The starting design was an antibody Fv set against the helices of a hemerythrin domain-containing protein from Alphaproteobacteria. All structures and effects on binding described here came from a predictive model, not from experiments.

Target: MKTYFKQYEKLEDDAEKQALADKICLALTVHAQIEEEIYYPATRAAIDDDDLLDEAEVEHASAKQLIAEIQSMKAGDRLFDAKVTVLGEYIDHHVEEEETEMFPESRETDLDLKALGAQMAERKAELMAQSGK

Starting design: VH: EVQLQESGPSLVKPSQTLSLTCSVTGDSVSAKRWSWIRKFPGNKLEYMGYINYKGDIGYHPSLKSRISITRDTSKNQYYLQLNSVTTEDTATYYCARGFARYWGQGTSVTVSS VL: DIVLTQSPATLSVTPGDSVSLSCRASQSVYNMLHWYQQKSHESPRLLIKYAFLRASGIPSRFSGSGSGTDFTLSINSVETEDFGMYFCQQTITSLLTFGGGTKLEIK

Here is the predicted structure of the unmutated complex.
């Protein structure tokens, strides 16, 4: 994901911007869905920290709203580049919160993180294949 | 139990460099986002910049030419360096953890000849 | 950059009054808006996170509402310990910004 946002910053052509923004929005939508279906329910059951999960859910809702706004626009529209930039900064914030707060707490539990990771990878492959149709 | 403690000079002369240290206990300076924030006379807050767990750095645009934020994992400290100060840099300086949720005690710095 | 404008600059009230503090963002910050209290000689304390979630240990007389660009912090039945400064903060961008603050003072 971070590589896509870096690539976007270098683009000047609207068609290329549109194509890359569409890839970014798809990847983030798939990522959010996998977390909501698999990771968050398992983690909420395992850690005694509902506040972290509540925060993650609010962050997902805000991200989905920003993604929908970008998808309702076209590259070249006045705020399109600005919204993609804000999305990138927001995703960095969200990932940082997960990696510094939620992931460490989940490691201290009995969760089988390898099995969970395998489930998430399988689901990602399914969702990406569906979108390719 | 995380504690953040600012230290450094309380008085700096114009054109000099302000150097502050944040000492962290109860958490790792390499594991979180760490920020510097200042409060001016008149109660206005300014987010000066950060260093995050990956070592990424961001600075307020008005300060980019004269600010540096660094860390030392062996001492569990991170630092603010602000070059070429003027009286307008007089403020209370805070270190903060995690998107400014947890704040240090603050240290008052006056820039005056 | 995202500018947060707080109003009013000062509120003078009697303990027991209910008050509302406003924060307006120059562009949508969605729900990524947080409220802090700073009393004299203290560090800022988180009150409300994500527009409406009370932080741990915060009394129920504090509540937050709004989304997008318009946000409100409400204090129902102000107590003497509530006097001080109140700041809003956005975290939608990596360089955070704060509002100018509202001073809550005794009438």
């Amino acid at each position: 994901m971070k590589t896509y946002f870096k690539q976007y910053e270098k683009l000047e052509d609207d068609a290329e911007k549109q194509a890359l923004a569409d890839k970014i929005c798809l990847a983030l939508t798939v990522h959010a869905q996998i977390e909501e279906e698999i990771y968050y329910p398992a983690t909420r059951a395992a850690i005694d920290d509902d506040d972290l999960l509540d925060e993650a859910e609010v962050e997902h809702a805000s991200a989905k709203q920003l993604i929908a706004e970008i998808q309702s626009m076209k590259a070249g529209d006045r705020l399109f580049d600005a919204k993609v930039t804000v999305l990138g900064e927001y995703i960095d914030h969200h990932v940082e919160e997960e990696e510094t707060e939620m992931f460490p707490e989940s490691r201290e539990t009995d969760l089988d993180l390898k099995a969970l990771g395998a489930q998430m990878a399988e689901r990602k492959a399914e969702l990406m294949a569906q979108s390719g149709k | 139990e995380v504690q953040l403690q600012e230290s450094g000079p309380s008085l700096v002369k114009p054109s000099q460099t302000l150097s502050l240290t944040c000492s962290v206990t109860g958490d790792s300076v390499s594991a979180k986002r760490w920020s510097w924030i200042r409060k001016f006379p008149g109660n206005k807050l300014e987010y000066m910049g950060y260093i995050n767990y990956k070592g990424d750095i961001g600075y307020h645009p008005s300060l980019k030419s004269r600010i540096s934020i660094t860390r030392d994992t062996s001492k569990n400290q991170y630092y603010l360096q602000l070059n070429s100060v003027t009286t307008e840099d007089t403020a209370t300086y805070y270190c903060a953890r995690g998107f400014a949720r947890y704040w240090g005690q603050g240290t008052s710095v006056t820039v005056s000849s | 950059d995202i500018v947060l404008t707080q109003s009013p600059a000062t509120l003078s009230v009697t303990p027991g009054d209910s008050v509302s503090l406003s924060c307006r963002a120059s562009q949508s910050v969605y729900n990524m808006l947080h409220w802090y209290q700073q009393k004299s000689h203290e560090s800022p304390r988180l009150l409300i996170k994500y527009a409406f979630l009370r932080a741990s240990g915060i009394p129920s007389r504090f509540s937050g509402s709004g989304s997008g660009t318009d946000f409100t912090l409400s204090i129902n039945s102000v107590e003497t310990e509530d006097f001080g400064m109140y700041f809003c903060q956005q975290t939608i961008t990596s360089l955070l910004t704060f509002g100018g603050g509202t001073k809550l003072e005794i009438k």

Binder residues carry H: or L: for the heavy or light chain, numbered sequentially along each; target residues have no prefix. The site was rich in glutamates. The heavy chain lay mainly over the stretch from His93 to Glu101, with H:Arg33 paired to Glu96. The light chain covered the helical face from Asp51 to Glu69, and its CDR-L3 reached Val86, Glu89 and Tyr90.

The opening round tried L:p.Asn31Trp in CDR-L1, which gave a better predicted binder. The asparagine had rested against Val58 alone. Tryptophan extended over Val58, Ala61 and Ser62, with a backbone hydrogen bond to Ser62. Neighbouring L:Met32 also reached Ser62, although L:Ile92 lost Val86. These small, uncharged target residues probably offered a surface that a broad ring could cover. The mutation was carried forward.

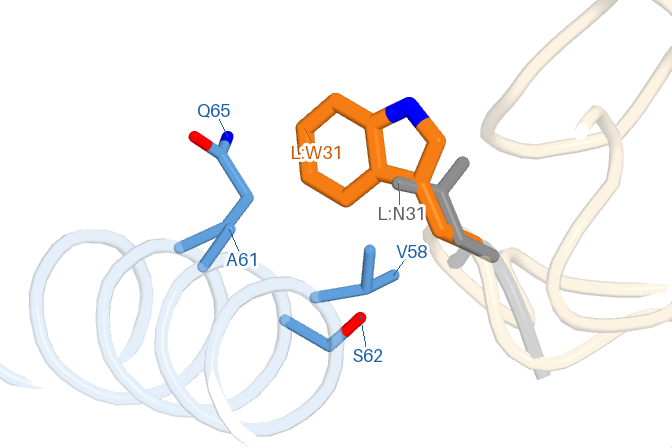
L:p.Asn31Trp beside Val58, Ala61, Ser62 and Gln65, with the old side chain gray, the new one orange and target residues blue. Here and below, any dashes link polar atoms that lie close in one sampled model; the text follows the consensus of the predictions, so the two can differ.

With L:p.Tyr50Trp in CDR-L2, predicted affinity was far lower than for the running best. Tyrosine had lain against Glu55, Val58 and Glu59, hydrogen bonding to the last. Tryptophan kept those neighbours and added His93, but the hydrogen bond disappeared, as did some packing by L:Tyr30, L:Trp31 and H:Arg33. The larger ring may have deprived Glu59 of a polar partner while unsettling the surrounding fit.

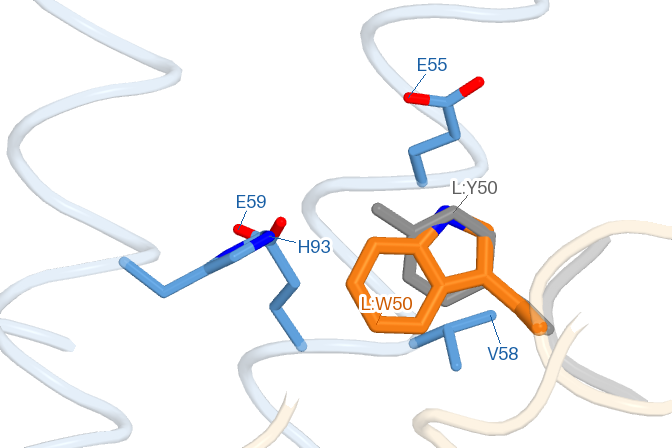
L:p.Tyr50Trp with target Glu55, Val58, Glu59 and His93.

Next came H:p.Phe99Trp in CDR-H3, which left predicted affinity essentially unchanged. Phenylalanine had packed against His93, Glu96 and Glu97. Tryptophan stayed on His93 and Glu96 and met Glu97 through a hydrogen bond instead. The exchange appeared to be an even one, and phenylalanine was retained.

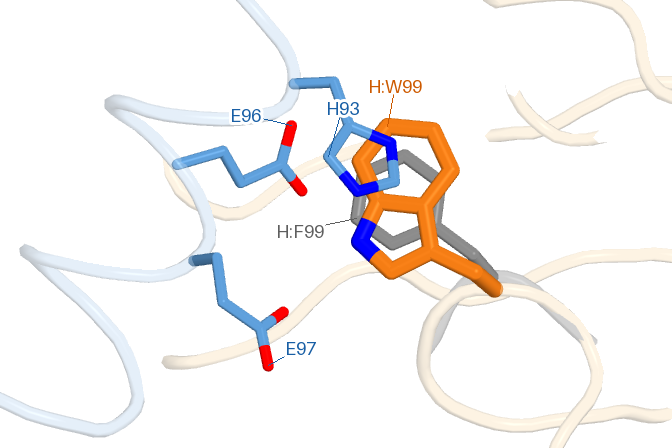
H:p.Phe99Trp with target His93, Glu96 and Glu97.

The pair H:p.Tyr53Gln/H:p.Phe99Trp came out behind in the prediction. In CDR-H2, H:Tyr53 had covered Glu96, Glu99 and Thr100 and hydrogen bonded to Glu99. Glutamine lost Glu99 altogether, and H:Trp99 now touched only His93. Because the tryptophan alone had been neutral, removing the tyrosine was the likelier cause, perhaps because its ring and hydroxyl supplied packing and polar contact together.

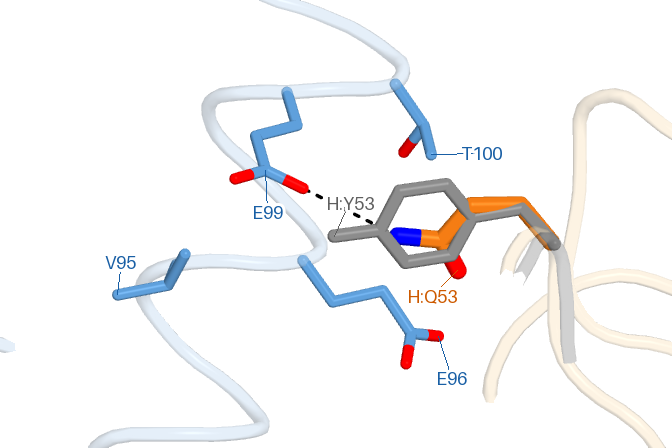
H:p.Tyr53Gln with target Val95, Glu96, Glu99 and Thr100.

Round five combined H:p.Phe99His/L:p.Lys49His and produced a much poorer predicted binder. The model could not place this variant reliably, so its contacts were unknown. The framework residue L:Lys49 had formed salt bridges with Asp51 and Glu55, which a shorter, mostly neutral histidine would struggle to preserve. H:Phe99 also gave way to a smaller, more polar ring. Either change, or both, could have been responsible.

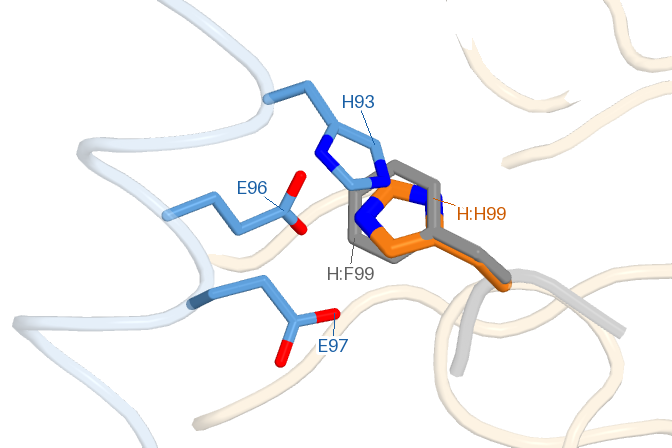
H:p.Phe99His with target His93, Glu96 and Glu97.

For L:p.Thr93Ile in CDR-L3, predicted affinity was higher. Threonine had only grazed Glu89, whereas isoleucine packed against both Glu89 and Val86. A larger aliphatic side chain plausibly suited the exposed valine and the methylene groups of the glutamate. This variant, also carrying L:Trp31, became the running best.

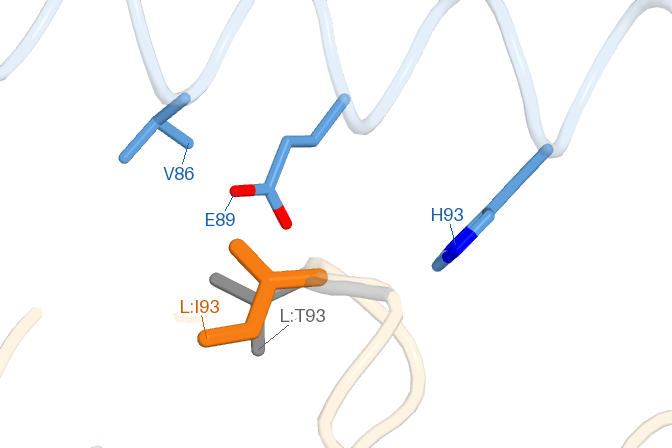
L:p.Thr93Ile with target Val86, Glu89 and His93.

The CDR-H1 mutation H:p.Arg33Leu fell far behind in the prediction. Arginine had both lain along Glu96 and formed a salt bridge with it. No dependable binding geometry emerged for leucine, which could offer the carboxylate neither charge nor hydrogen bonds. The result suggested that this ion pair helped anchor the heavy chain.

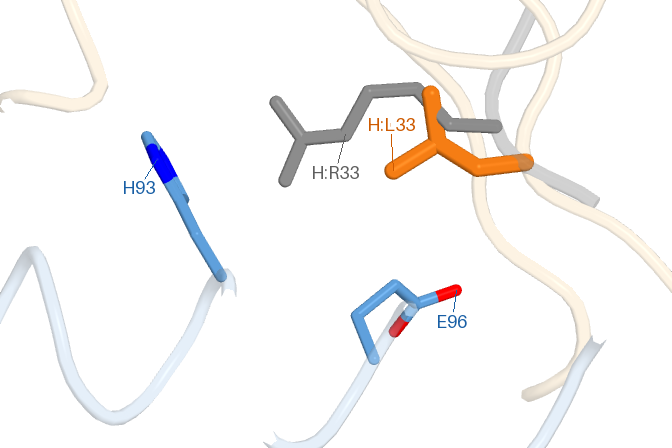
H:p.Arg33Leu with target His93 and Glu96.

Round eight introduced L:p.Met32Ile/L:p.Tyr50Lys, and the result was a better predicted binder. Lysine preserved the tyrosine's packing against Glu55, Val58 and Glu59, and formed salt bridges with both glutamates where there had been a hydrogen bond to Glu59. In CDR-L1, isoleucine kept the methionine's contacts with Ser62 and Tyr90 but withdrew from Glu59. Nearby, L:Leu53 gained Glu55 and L:Ile92 regained Val86, while L:Ile93 lost Glu89.

Charge complementarity was an attractive explanation, consistent with the earlier hint that Glu59 needed a polar partner. Neither mutation was tested alone, however, so the gain belonged to the pair. Both were carried forward.

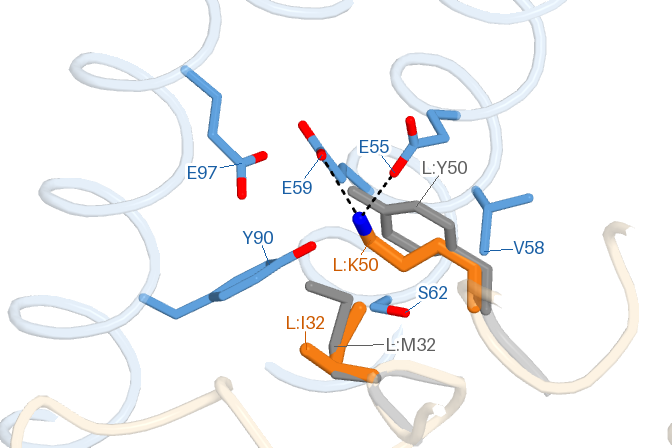
L:p.Met32Ile/L:p.Tyr50Lys with target Glu55, Val58, Glu59, Ser62, Tyr90 and Glu97.

After L:p.Leu53Gln/L:p.Leu96Gly, predicted affinity was much lower. In CDR-L2, glutamine traded the leucine's packing on Asp54 and Glu55 for a hydrogen bond to the Asp54 backbone. In CDR-L3, L:Leu96 had only brushed His93, and glycine made no consistent contact. H:Asn52 and H:Phe99 also lost their hold on Glu96. Glycine may have loosened the loop or its support of the heavy chain, but that could not be separated from the change at L:Leu53.

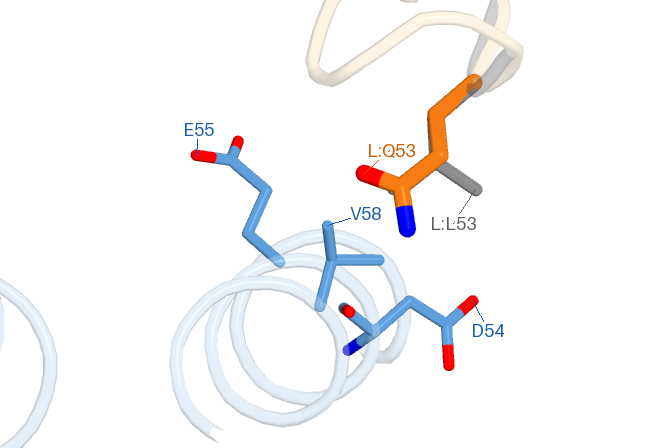
L:p.Leu53Gln with target Asp54, Glu55 and Val58.

The mutation L:p.Ile32Val came out about level in the prediction. The shorter side chain kept Tyr90 and gave up Ser62, and L:Lys49 lost its salt bridge to Asp51. Neither contact seemed essential in this setting. Isoleucine remained in the running best.

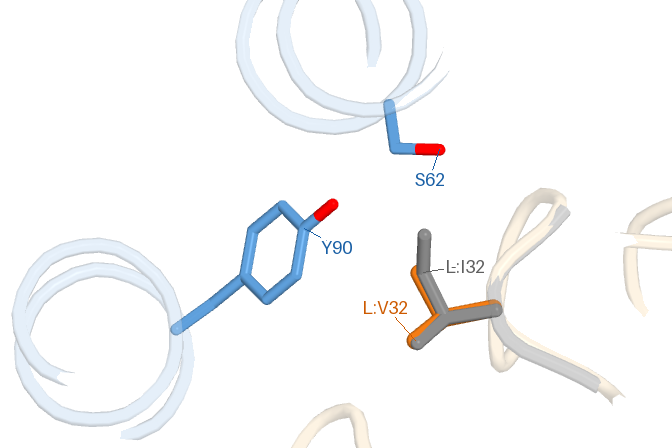
L:p.Ile32Val with target Ser62 and Tyr90.

Round eleven tested L:p.Tyr30Arg in CDR-L1, a far poorer predicted binder. Tyrosine had spread across Ser62, Gln65, Leu66 and Glu69, with a hydrogen bond to Glu69. The arginine variant could not be positioned with confidence. Although a cation might seem suited to a nearby glutamate, it apparently could not replace an aromatic ring on this largely uncharged patch.

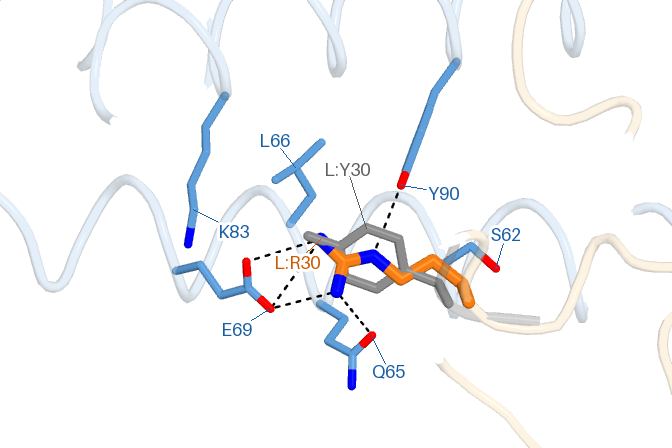
L:p.Tyr30Arg with target Ser62, Gln65, Leu66, Glu69, Lys83 and Tyr90.

With H:p.Lys54Arg in CDR-H2, predicted affinity hardly moved. Lysine had made only glancing contact with Glu99. Arginine reached Asp92 in a salt bridge but also approached the positively charged Lys2, so attraction and repulsion may have cancelled. The mutation was not kept.

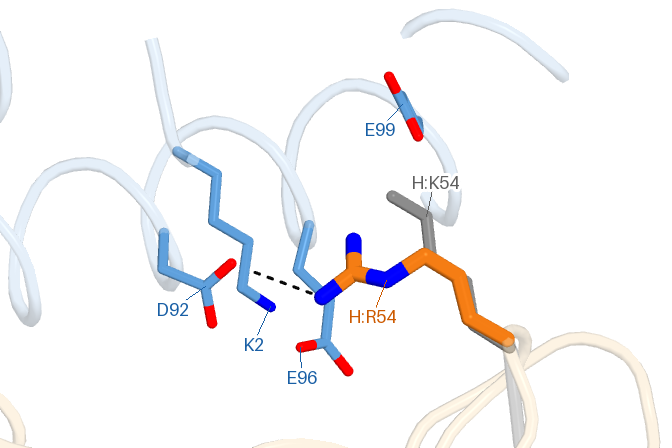
H:p.Lys54Arg with target Lys2, Asp92, Glu96 and Glu99.

The combination H:p.Arg101Lys/L:p.Ile93Tyr came out far behind in the prediction. In CDR-H3, arginine had formed a salt bridge with Glu55, whereas lysine held no stable contact despite having the same charge. Tyrosine touched Val86, as isoleucine had, and L:Ile32 gained Glu59. The shorter reach of lysine offered one explanation, though the extra bulk in CDR-L3 could also have contributed.

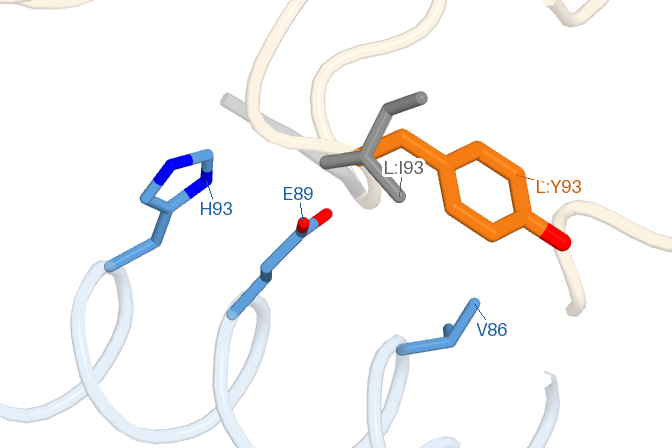
L:p.Ile93Tyr with target Val86, Glu89 and His93.

Round fourteen tried L:p.Tyr30Lys/L:p.Leu53Arg, for which predicted affinity was far lower. The variant yielded no trustworthy arrangement on the target. It removed the tyrosine spanning Ser62 to Glu69 and the leucine resting on Asp54 and Glu55. Since replacing L:Tyr30 with arginine had been very costly by itself, losing the ring again might have sufficed, leaving the effect of L:Arg53 unresolved.

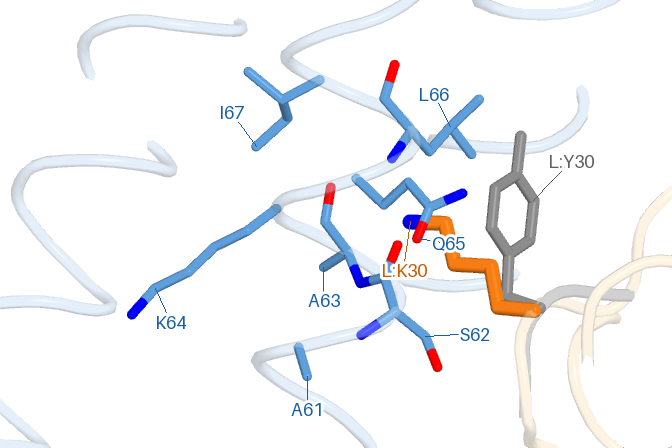
L:p.Tyr30Lys, laid onto the earlier design's pose, with target Ala61 through Ile67.

The best design overall was that of round eight, carrying L:p.Asn31Trp/L:p.Met32Ile/L:p.Tyr50Lys/L:p.Thr93Ile with the heavy chain unchanged. It was a far better predicted binder than the starting Fv, and its interface was modelled with confidence.

Final design: VH: EVQLQESGPSLVKPSQTLSLTCSVTGDSVSAKRWSWIRKFPGNKLEYMGYINYKGDIGYHPSLKSRISITRDTSKNQYYLQLNSVTTEDTATYYCARGFARYWGQGTSVTVSS VL: DIVLTQSPATLSVTPGDSVSLSCRASQSVYWILHWYQQKSHESPRLLIKKAFLRASGIPSRFSGSGSGTDFTLSINSVETEDFGMYFCQQTIISLLTFGGGTKLEIK

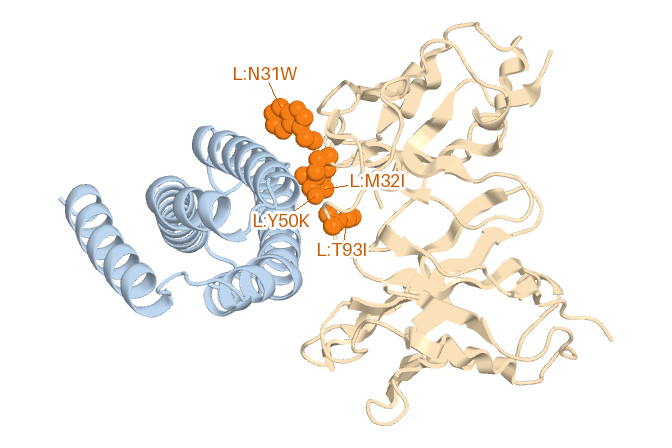
The whole final complex, with the target pale blue, the binder pale orange and side chains that differ from the start as orange spheres.

On this target, the predictions favored matching each patch separately. The largely uncharged helical face from Val58 to Leu66 suited aromatic rings, with L:Trp31 over Val58 and Ala61 and L:Tyr30 reaching on to Glu69. Val86 and Tyr90 suited aliphatic side chains: isoleucine at L:93, and isoleucine or valine at L:32. The acidic patches suited well-placed cations, with H:Arg33 on Glu96 and, on evidence from paired mutations, L:Lys49, L:Lys50 and H:Arg101 around Glu55. Near Glu96, the predictions favored keeping H:Tyr53 and accepted phenylalanine or tryptophan at H:99.

They disfavored tryptophan at L:50, removal of the charge at H:33, and a cation in place of L:Tyr30. More tentatively, they argued against replacing L:Leu53 and L:Leu96. Even on so acidic a surface, positive charge appeared to be favored only where it met a carboxylate while preserving the packing around it.